# Mutating an antibody Fv against serine acetyltransferase

Target, serine acetyltransferase: MFNRLKEDIDNIMHKDPAIKSVMEVILYPSIHALLFHKVSHKLYKAKLYFLARLISQISRFLTGIEIHPGALIGRRVFIDHGMGVVIGETAEIGDNVTIYHGVTLGGVGTEQGKRHPSIGDNVIIGAGAKILGPIEIGENSKIGANSVVLKSVPKNKTVVGIPGKILEDII

Starting Fv, numbered sequentially along each chain: VH: QVQLVQSGAEVKKPGASVKVSCKASGYKFTRYYIHWVRQAPGQGLEWMGRINAYDGDTKYAPRLQDRVTMTRDTSTSTVYMELSSLRSEDTAVYYCARGRSARISYWGQGTTVTVSS VL: DVVMTQSPLSLPVTLGQPASISCKSSQSLVLYGVFTFVNWFQQRPGQSPRRLIYEVSSRDSGVPDRFSGSGSGTDFTLKISRVEAEDVGVYYCMQGTYDPLTFGQGTRLEIK

Here is the predicted structure of the unmutated complex.
């Protein structure tokens, strides 16, 4: 727990040049949402679903960031600004991912299996982007602000637009 | 580069069990699923199931779920598939393959399992 | 279970000529009007399968552009624009939309 907390603090210090001291990090919704999620995920794994959802909803109230207890979240994830972020039950997020405000990692309809996106390591997801369904975003890719991504993205690509398209394919 | 290296060929008698290993390298092991797919001699491909290397969660093909067990060891980046109560129709090449829940990408070299009396 | 039916099962082709392989599913593979998880694999003689196409039409890294995938609903097609000697092998479609994942029977491509 403390090693992971230290990593998250150091990651926020590294990724946000506006920070003047370590104490400012406790003001960041990202650190609180990630701590709450650690608790809610443990409850979820223990099949204590109501309590897991309760903790998740308390976190949403306090931070503006909604992370379903079932979501898998890697190390050094930074949820910048955070208001209006929604991360669904079967979402998987790799290491060193940056997520801006208003991002949705959303599912589609059915109650079967994996329904939410998988996000590779070192991905940056621009503000307001919607990544929907059981698709994959390859490592080191960048998702443009307000993009609507409905297809898997290879590694090392930039996606823009509605519907999202790989930038290299349209220029 | 992504590699999946499987354990060597096995010969088993009916009623026995077999455990095939699949060692992964060239990527972060915990970020992907490992699927198991088998191919009987001269026949097509049959999906057996998958395991999430992150938390060990499994999904098995319904026809095999009573006999198949998949596990992983994150310290060695290795997945294991165990098939019990072997029958002659279980004679096949067994492949591990990396993927996500809906997709399969890189394949291991295959492990021949022969079940005969 | 979703049944994937390939045709033809045997496909002799002259070098340099096009080839087309059909795969039909027993039910629509389109989720919510947008998501279709159909893959195509190539298995060369004595080798493990190799992915060519994912999500119906997306070509995998390192796959020659003479390979293309298309289709929707229940009908999917793999095309090879000009067959080369190295293309000999068995081709499988696979659906990942529904568990359990299921494969077509395979299409053996040969040079005549």
């Amino acid at each position: 727990m403390f090693n992971r907390l230290k990593e998250d603090i150091d990651n926020i210090m590294h990724k946000d040049p506006a920070i003047k001291s370590v104490m400012e990090v406790i003001l960041y919704p990202s650190i609180h949402a990630l701590l709450f999620h650690k608790v809610s995920h443990k409850l979820y794994k223990a099949k204590l679903y109501f309590l897991a959802r309760l903790i998740s909803q308390i976190s949403r109230f306090l931070t503006g960031i909604e992370i379903h207890p079932g979501a898998l979240i890697g190390r050094r994830v930074f949820i910048d600004h955070g208001m209006g972020v929604v991360i669904g039950e079967t979402a998987e997020i790799g290491d060193n991912v940056t997520i801006y405000h208003g991002v949705t990692l959303g599912g589609v309809g059915t109650e079967q299996g994996k329904r939410h996106p998988s996000i590779g390591d070192n991905v940056i997801i621009g503000a307001g982007a919607k990544i929907l369904g059981p698709i994959e975003i390859g490592e080191n890719s960048k998702i443009g602000a307000n993009s609507v991504v409905l297809k898997s993205v290879p590694k090392n690509k930039t996606v823009v637009g509605i519907p999202g398209k790989i930038l290299e394919d349209i220029i | 580069q992504v590699q999946l290296v499987q354990s060597g060929a096995e010969v088993k008698k009916p009623g026995a069990s077999v455990k095939v290993s699949c060692k992964a390298s060239g990527y972060k092991f915990t970020r992907y699923y490992i699927h198991w797919v088998r191919q009987a001699p001269g026949q097509g491909l049959e999906w057996m199931g998958r395991i999430n290397a992150y938390d060990g969660d499994t999904k098995y093909a319904p026809r095999l779920q009573d006999r198949v067990t998949m596990t992983r060891d994150t310290s060695t980046s290795t997945v294991y598939m165990e098939l019990s109560s072997l029958r002659s129709e279980d004679t096949a090449v067994y492949y591990c393959a990396r993927g996500r829940s809906a997709r399969i990408s890189y394949w291991g070299q295959g492990t021949t399992v022969t079940v005969s009396s | 279970d979703v049944v994937m039916t390939q045709s033809p099962l045997s496909l002799p082709v002259t070098l340099g000529q096009p080839a087309s392989i059909s795969c039909k599913s027993s039910q629509s593979l389109v989720l919510y009007g947008v998501f279709t998880f159909v893959n195509w694999f190539q298995q060369r003689p004595g080798q493990s399968p190799r992915r060519l196409i994912y999500e119906v039409s997306s070509r995998d890294s390192g796959v020659p552009d003479r390979f293309s995938g298309s289709g929707s609903g229940t009908d999917f097609t793999l095309k090879i624009s000009r067959v080369e000697a190295e293309d000999v092998g068995v081709y499988y479609c696979m659906q990942g939309t529904y568990d359990p994942l299921t494969f077509g029977q395979g299409t053996r491509l040969e040079i005549k």

All structures and outcomes here came from computational prediction, not from measurement.

## Mutant 1

Relative to the starting template, a mutant with histidine in place of heavy Arg31, serine in place of heavy Arg100 and glutamine in place of light Glu55 was predicted to bind far worse. Heavy Arg31 had formed salt bridges with target Asp95 and Asp121, and heavy Arg100 with target Glu92 and Glu136, while light Glu55 had hydrogen-bonded to target Ser152. The mutant could not be placed reliably. Lost charge pairing was a plausible cause, though no single mutation could be blamed.

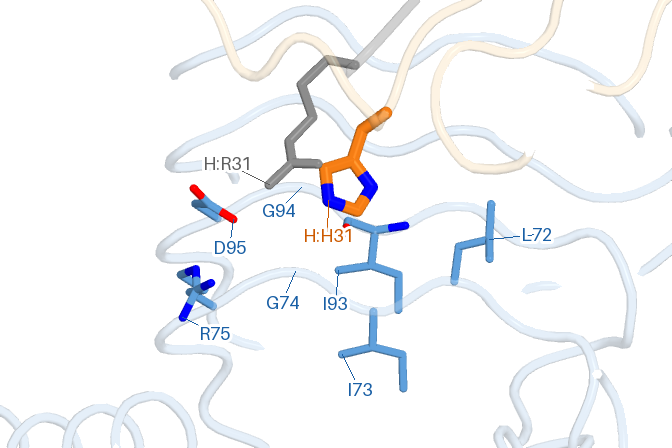
Histidine (orange) in place of heavy Arg31 (gray), with target residues (blue) including Gly94 and Asp95. The close-ups each come from a single predicted structure, whose polar contacts are dashed; some don't hold up in repeat predictions, and the text doesn't count them.

## Mutant 2

With glycine in place of heavy Asp55, the modelled Fv ended up binding much like the template, which was kept. Neither residue made a lasting contact with the target, suggesting that this carboxylate contributed little.

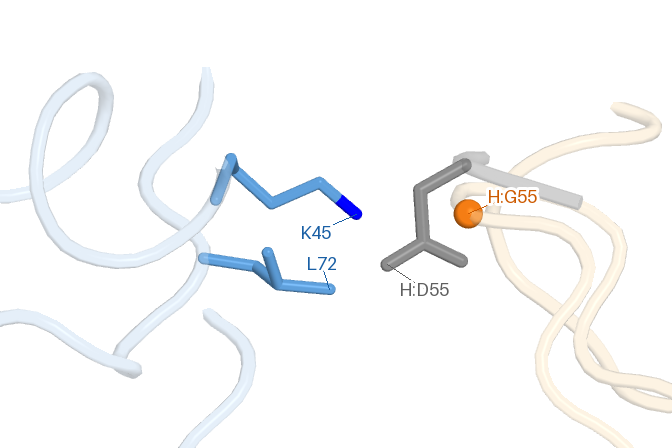
Glycine in place of heavy Asp55, with target Lys45 and Leu72.

## Mutant 3

When phenylalanine was put in place of heavy Tyr54, isoleucine in place of heavy Ser101 and histidine in place of light Phe35, expected binding was far poorer. Heavy Tyr54 had rested on target Leu72, and heavy Ser101 on target Lys114. Light Phe35 had covered a hydrophobic patch of target Val108, Leu132, Gly133, Ile135 and Leu150. Polar histidine may have suited that patch poorly, but the mutations were not separated and no trustworthy pose emerged. The template stood.

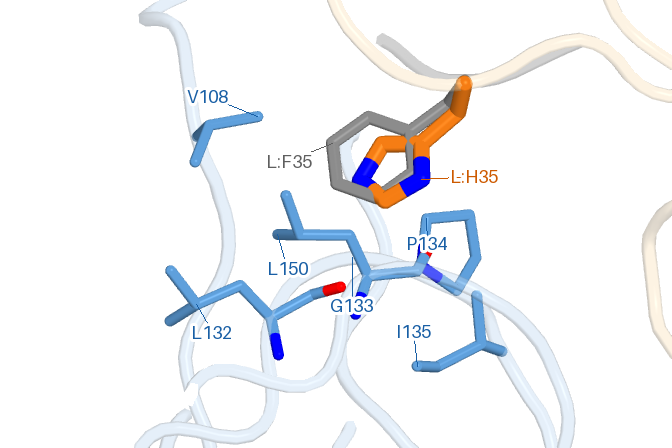
Histidine in place of light Phe35, with target Val108, Leu132, Ile135 and Leu150.

## Mutant 4

Introducing aspartate in place of light Tyr32 improved predicted binding, giving a new template. The tyrosine had lain against target Val108 and Gly109 and hydrogen-bonded to the backbone of target Thr110. Aspartate still met target Val108 but bonded to the backbone of Gly109, and light Leu31 now reached target Val108 too. The smaller side chain may have let the loop settle closer.

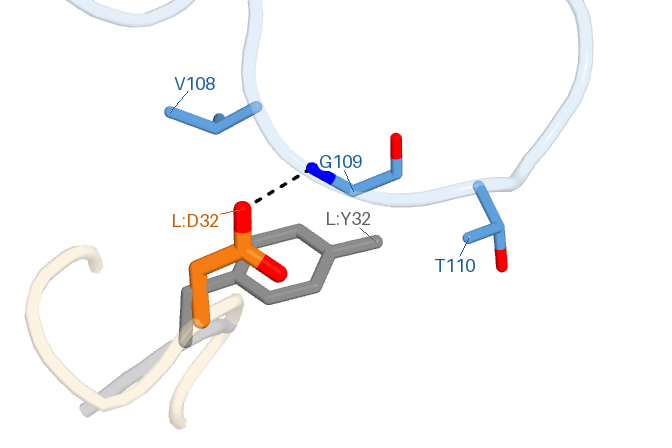
Aspartate in place of light Tyr32, with target Val108, Gly109 and Thr110.

## Mutant 5

Compared with the template, leucine in place of light Asp99 gave better computed binding and was carried forward. The aspartate had lacked a stable partner, whereas leucine lay against target Glu111 and Gln112 and hydrogen-bonded to the former through its own backbone. Added packing and the removal of a negative charge near a glutamate probably outweighed losses elsewhere, such as the contact of light Phe37 with target Ile135.

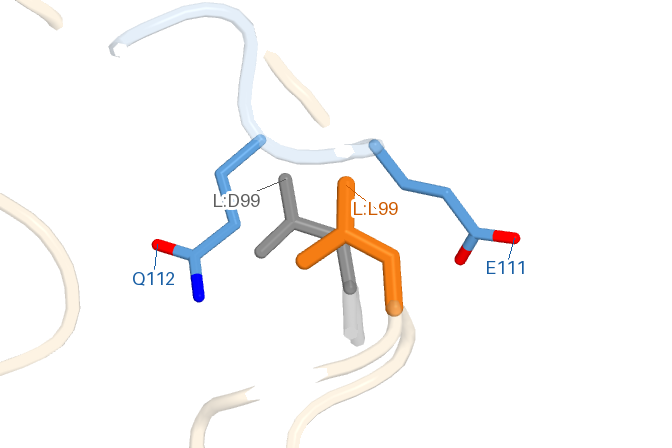
Leucine in place of light Asp99, with target Glu111 and Gln112.

## Mutant 6

With threonine in place of heavy Arg31, alanine in place of light Glu55 and lysine in place of light Leu101, the Fv ended up a far weaker predicted binder and was set aside. No dependable pose was found. The mutations removed the side chains that had paired with target Asp95, Asp121 and Ser152, and added a charge where light Leu101 had grazed target Gln112. As in mutant 1, heavy Arg31 and light Glu55 changed together, so either or both may have mattered.

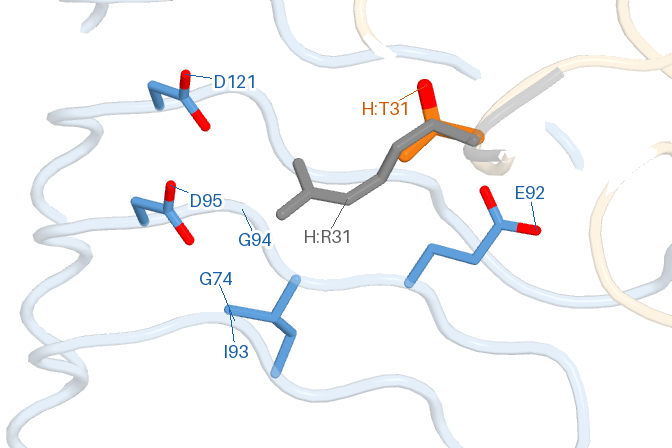
Threonine in place of heavy Arg31, laid onto the earlier design's pose, with target Asp95 and Asp121.

## Mutant 7

When isoleucine was put in place of heavy Ser101, tyrosine in place of light Ser58 and serine in place of light Tyr98, expected binding was much poorer, and the template stayed. Heavy Ser101 had hydrogen-bonded to the backbone of target Pro134; isoleucine, lacking a hydroxyl, leaned on target Gln112 and Lys114 instead. Light Tyr58 met target Lys151, which lost its hydrogen bond with light Ser57. Light Ser98 only brushed target Glu111, where the ring had packed. Any of these changes could have contributed.

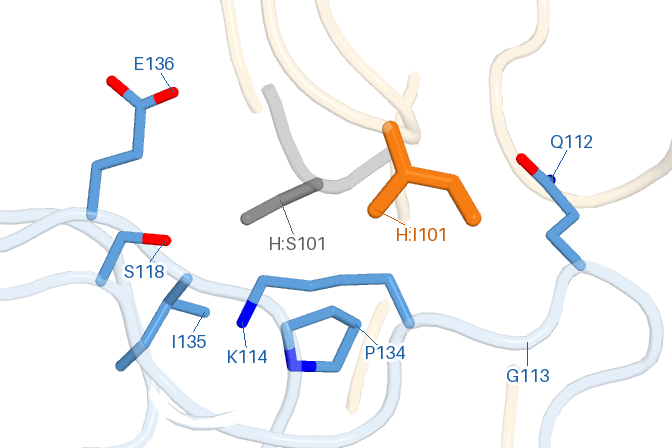
Isoleucine in place of heavy Ser101, with target Gln112, Lys114 and Pro134.

## Mutant 8

Introducing isoleucine in place of light Phe35 weakened modelled binding, so phenylalanine was retained. The ring had spanned target Val108, Leu132, Gly133 and Leu150, of which isoleucine reached only Val108. Heavy Arg31 also lost its salt bridges, although some contacts formed elsewhere. Hydrophobicity alone seemed insufficient for this patch without the breadth of the ring.

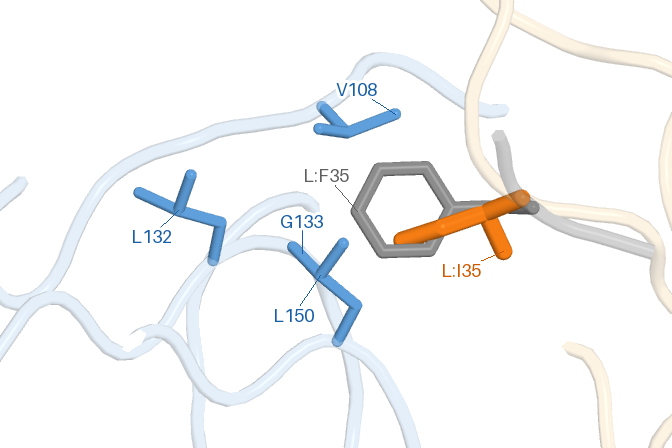
Isoleucine in place of light Phe35, with target Val108, Leu132, Gly133 and Leu150.

## Mutant 9

Relative to the template, a mutant with methionine in place of heavy Ala102, aspartate in place of light Ser57 and glutamine in place of light Leu101 was predicted to bind better, and all three mutations were kept. Alanine had scarcely reached target Gln112 and Pro134, while the long, flexible methionine packed against both and against target Thr110. Light Asp57 turned a hydrogen bond with target Lys151 into a salt bridge. Light Gln101, like the leucine, only skimmed target Gln112. Fuller packing and charge pairing were the likeliest contributors, though neither was tested alone.

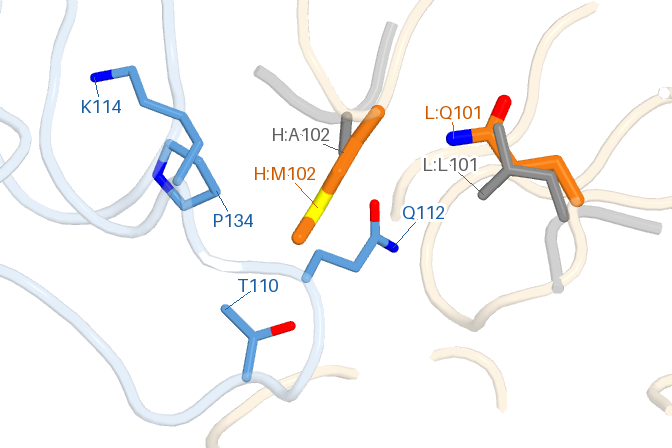
Methionine in place of heavy Ala102 and glutamine in place of light Leu101, with target Thr110, Gln112 and Pro134.

## Mutant 10

With serine in place of light Phe37, the Fv ended up a weaker predicted binder, and the template held. The ring had rested on target Pro134 and Ile135, whereas serine made no persistent contact, presumably being too short and polar for that surface. Heavy Arg50 and Met102 also lost contacts with target Gln112.

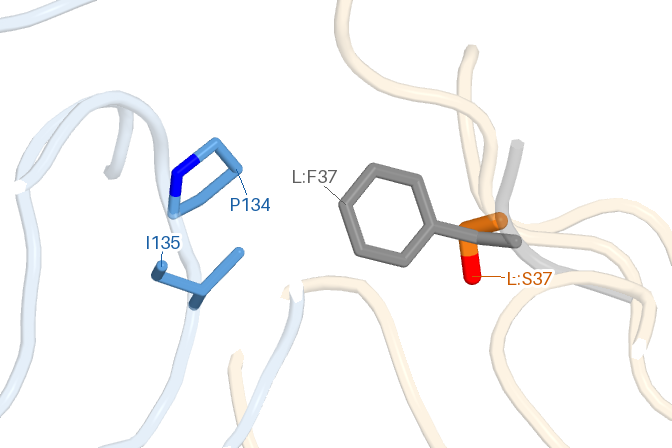
Serine in place of light Phe37, with target Pro134 and Ile135.

## Mutant 11

When alanine was put in place of heavy Ser101, threonine in place of heavy Arg103 and valine in place of light Gly96, expected binding was better, and this became the template. Heavy Ala101 kept the contact with target Lys114 and added Gln112. Light Val96 preserved a backbone hydrogen bond to target Gln112, while light Tyr98 and Leu99 regained contact with target Glu111. Heavy Thr103 gave up the arginine's salt bridge with target Glu136 and hydrogen bond with Ser152. That loss was affordable in this combination, perhaps because heavy Arg100 still paired with the same glutamate.

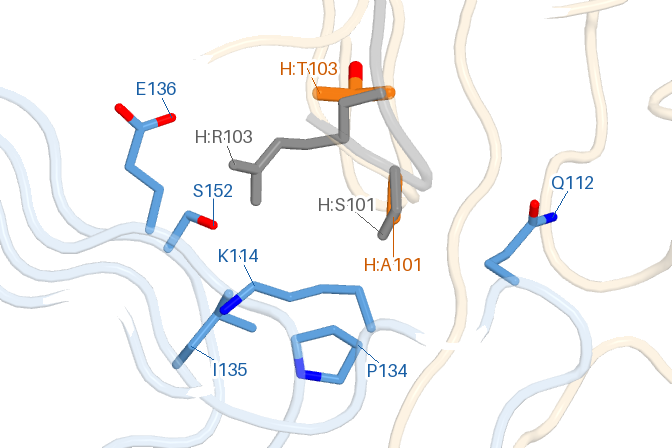
Alanine in place of heavy Ser101 and threonine in place of heavy Arg103, with target Gln112, Lys114, Glu136 and Ser152.

## Mutant 12

Introducing lysine in place of heavy Arg31, arginine in place of heavy Tyr54 and alanine in place of light Val96 weakened computed binding, and none was kept. Lysine paired with target Asp121 but not Asp95, which arginine's broader charged group had also reached. Heavy Arg54 stayed on target Leu72 and added a salt bridge with Glu92. Light Ala96 kept its backbone hydrogen bond, but light Tyr98 and Leu99 no longer packed against target Glu111. Together the losses apparently outweighed the gains.

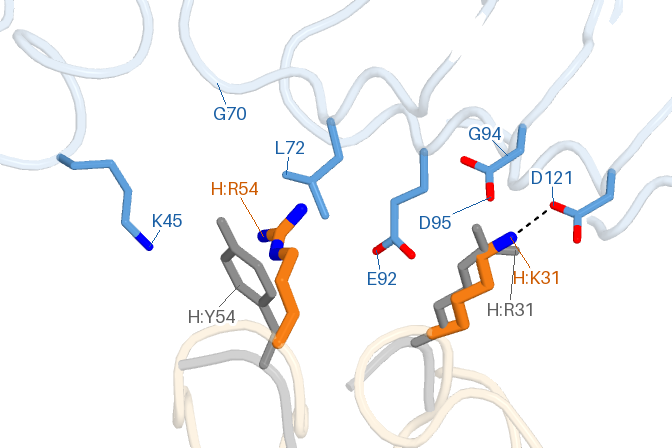
Lysine in place of heavy Arg31 and arginine in place of heavy Tyr54, with target Leu72, Glu92, Asp95 and Asp121.

## Mutant 13

Compared with the template, glycine in place of light Asp32, tyrosine in place of light Leu99 and leucine in place of light Gln101 gave about the same predicted binding and were not adopted. Glycine hardly reached target Val108, where aspartate had packed. Tyrosine retained the backbone hydrogen bond to target Glu111 and the packing against Gln112, while light position 101 remained marginal. These sites appeared tolerant, although opposing effects might have cancelled.

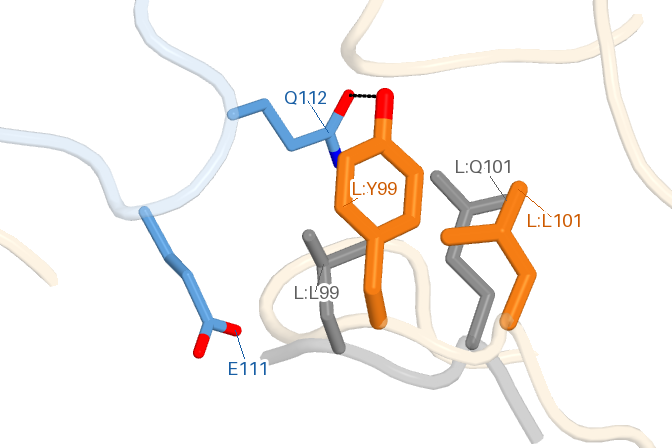
Tyrosine in place of light Leu99 and leucine in place of light Gln101, with target Glu111 and Gln112.

## Mutant 14

With glutamine in place of heavy Thr103, the modelled Fv ended up binding about as well as the template, which was kept. Glutamine hydrogen-bonded to target Ser152, where threonine had had no regular partner. The new bond may only have repaid the cost of desolvating and ordering a flexible side chain.

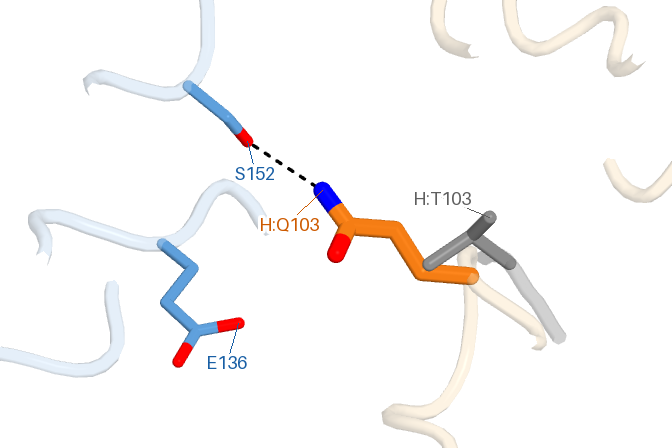
Glutamine in place of heavy Thr103, with target Glu136 and Ser152.

## The final design and what the target favored

Mutant 11 was the best overall, predicted to bind far better than the start. It carried heavy Ala101, Met102 and Thr103, and light Asp32, Asp57, Val96, Leu99 and Gln101.

Final Fv: VH: QVQLVQSGAEVKKPGASVKVSCKASGYKFTRYYIHWVRQAPGQGLEWMGRINAYDGDTKYAPRLQDRVTMTRDTSTSTVYMELSSLRSEDTAVYYCARGRAMTISYWGQGTTVTVSS VL: DVVMTQSPLSLPVTLGQPASISCKSSQSLVLDGVFTFVNWFQQRPGQSPRRLIYEVDSRDSGVPDRFSGSGSGTDFTLKISRVEAEDVGVYYCMQVTYLPQTFGQGTRLEIK

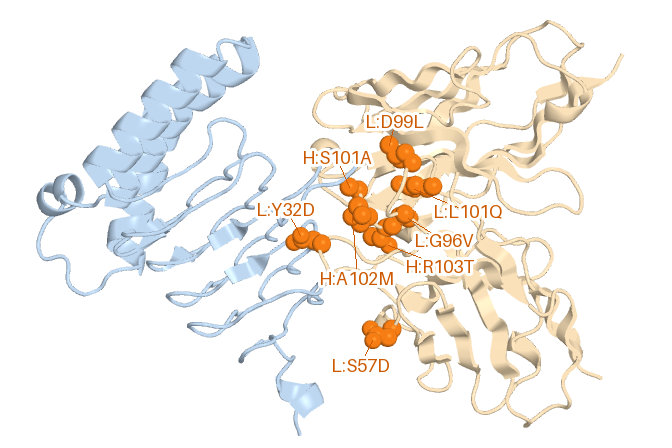
The final complex, with the target pale blue, the Fv pale orange and side chains that differ from the start as orange spheres.

The predictions favored positive heavy-chain residues against the target's acidic surface: Lys28 and Arg31 facing target Asp95 and Asp121, and Arg100 facing target Glu92 and Glu136. Acidic light Glu55 and Asp57 suited target Ser152 and Lys151. These preferences rested on contacts and combined mutations.

Single mutations supported aromatic rings at light 35 and 37, over the hydrophobic surface around target Leu132 and Pro134. They also favored aspartate over tyrosine at light 32, and leucine over aspartate at light 99, beside target Glu111. Within combinations, a small residue at heavy 101 and a long nonpolar one at heavy 102 fitted around target Gln112.

The predictions argued against shrinking either light-chain ring, placing an acid at light 99, or stripping the charge-paired heavy Arg31 and Arg100. An extra hydrogen bond from heavy 103 offered no clear predicted benefit.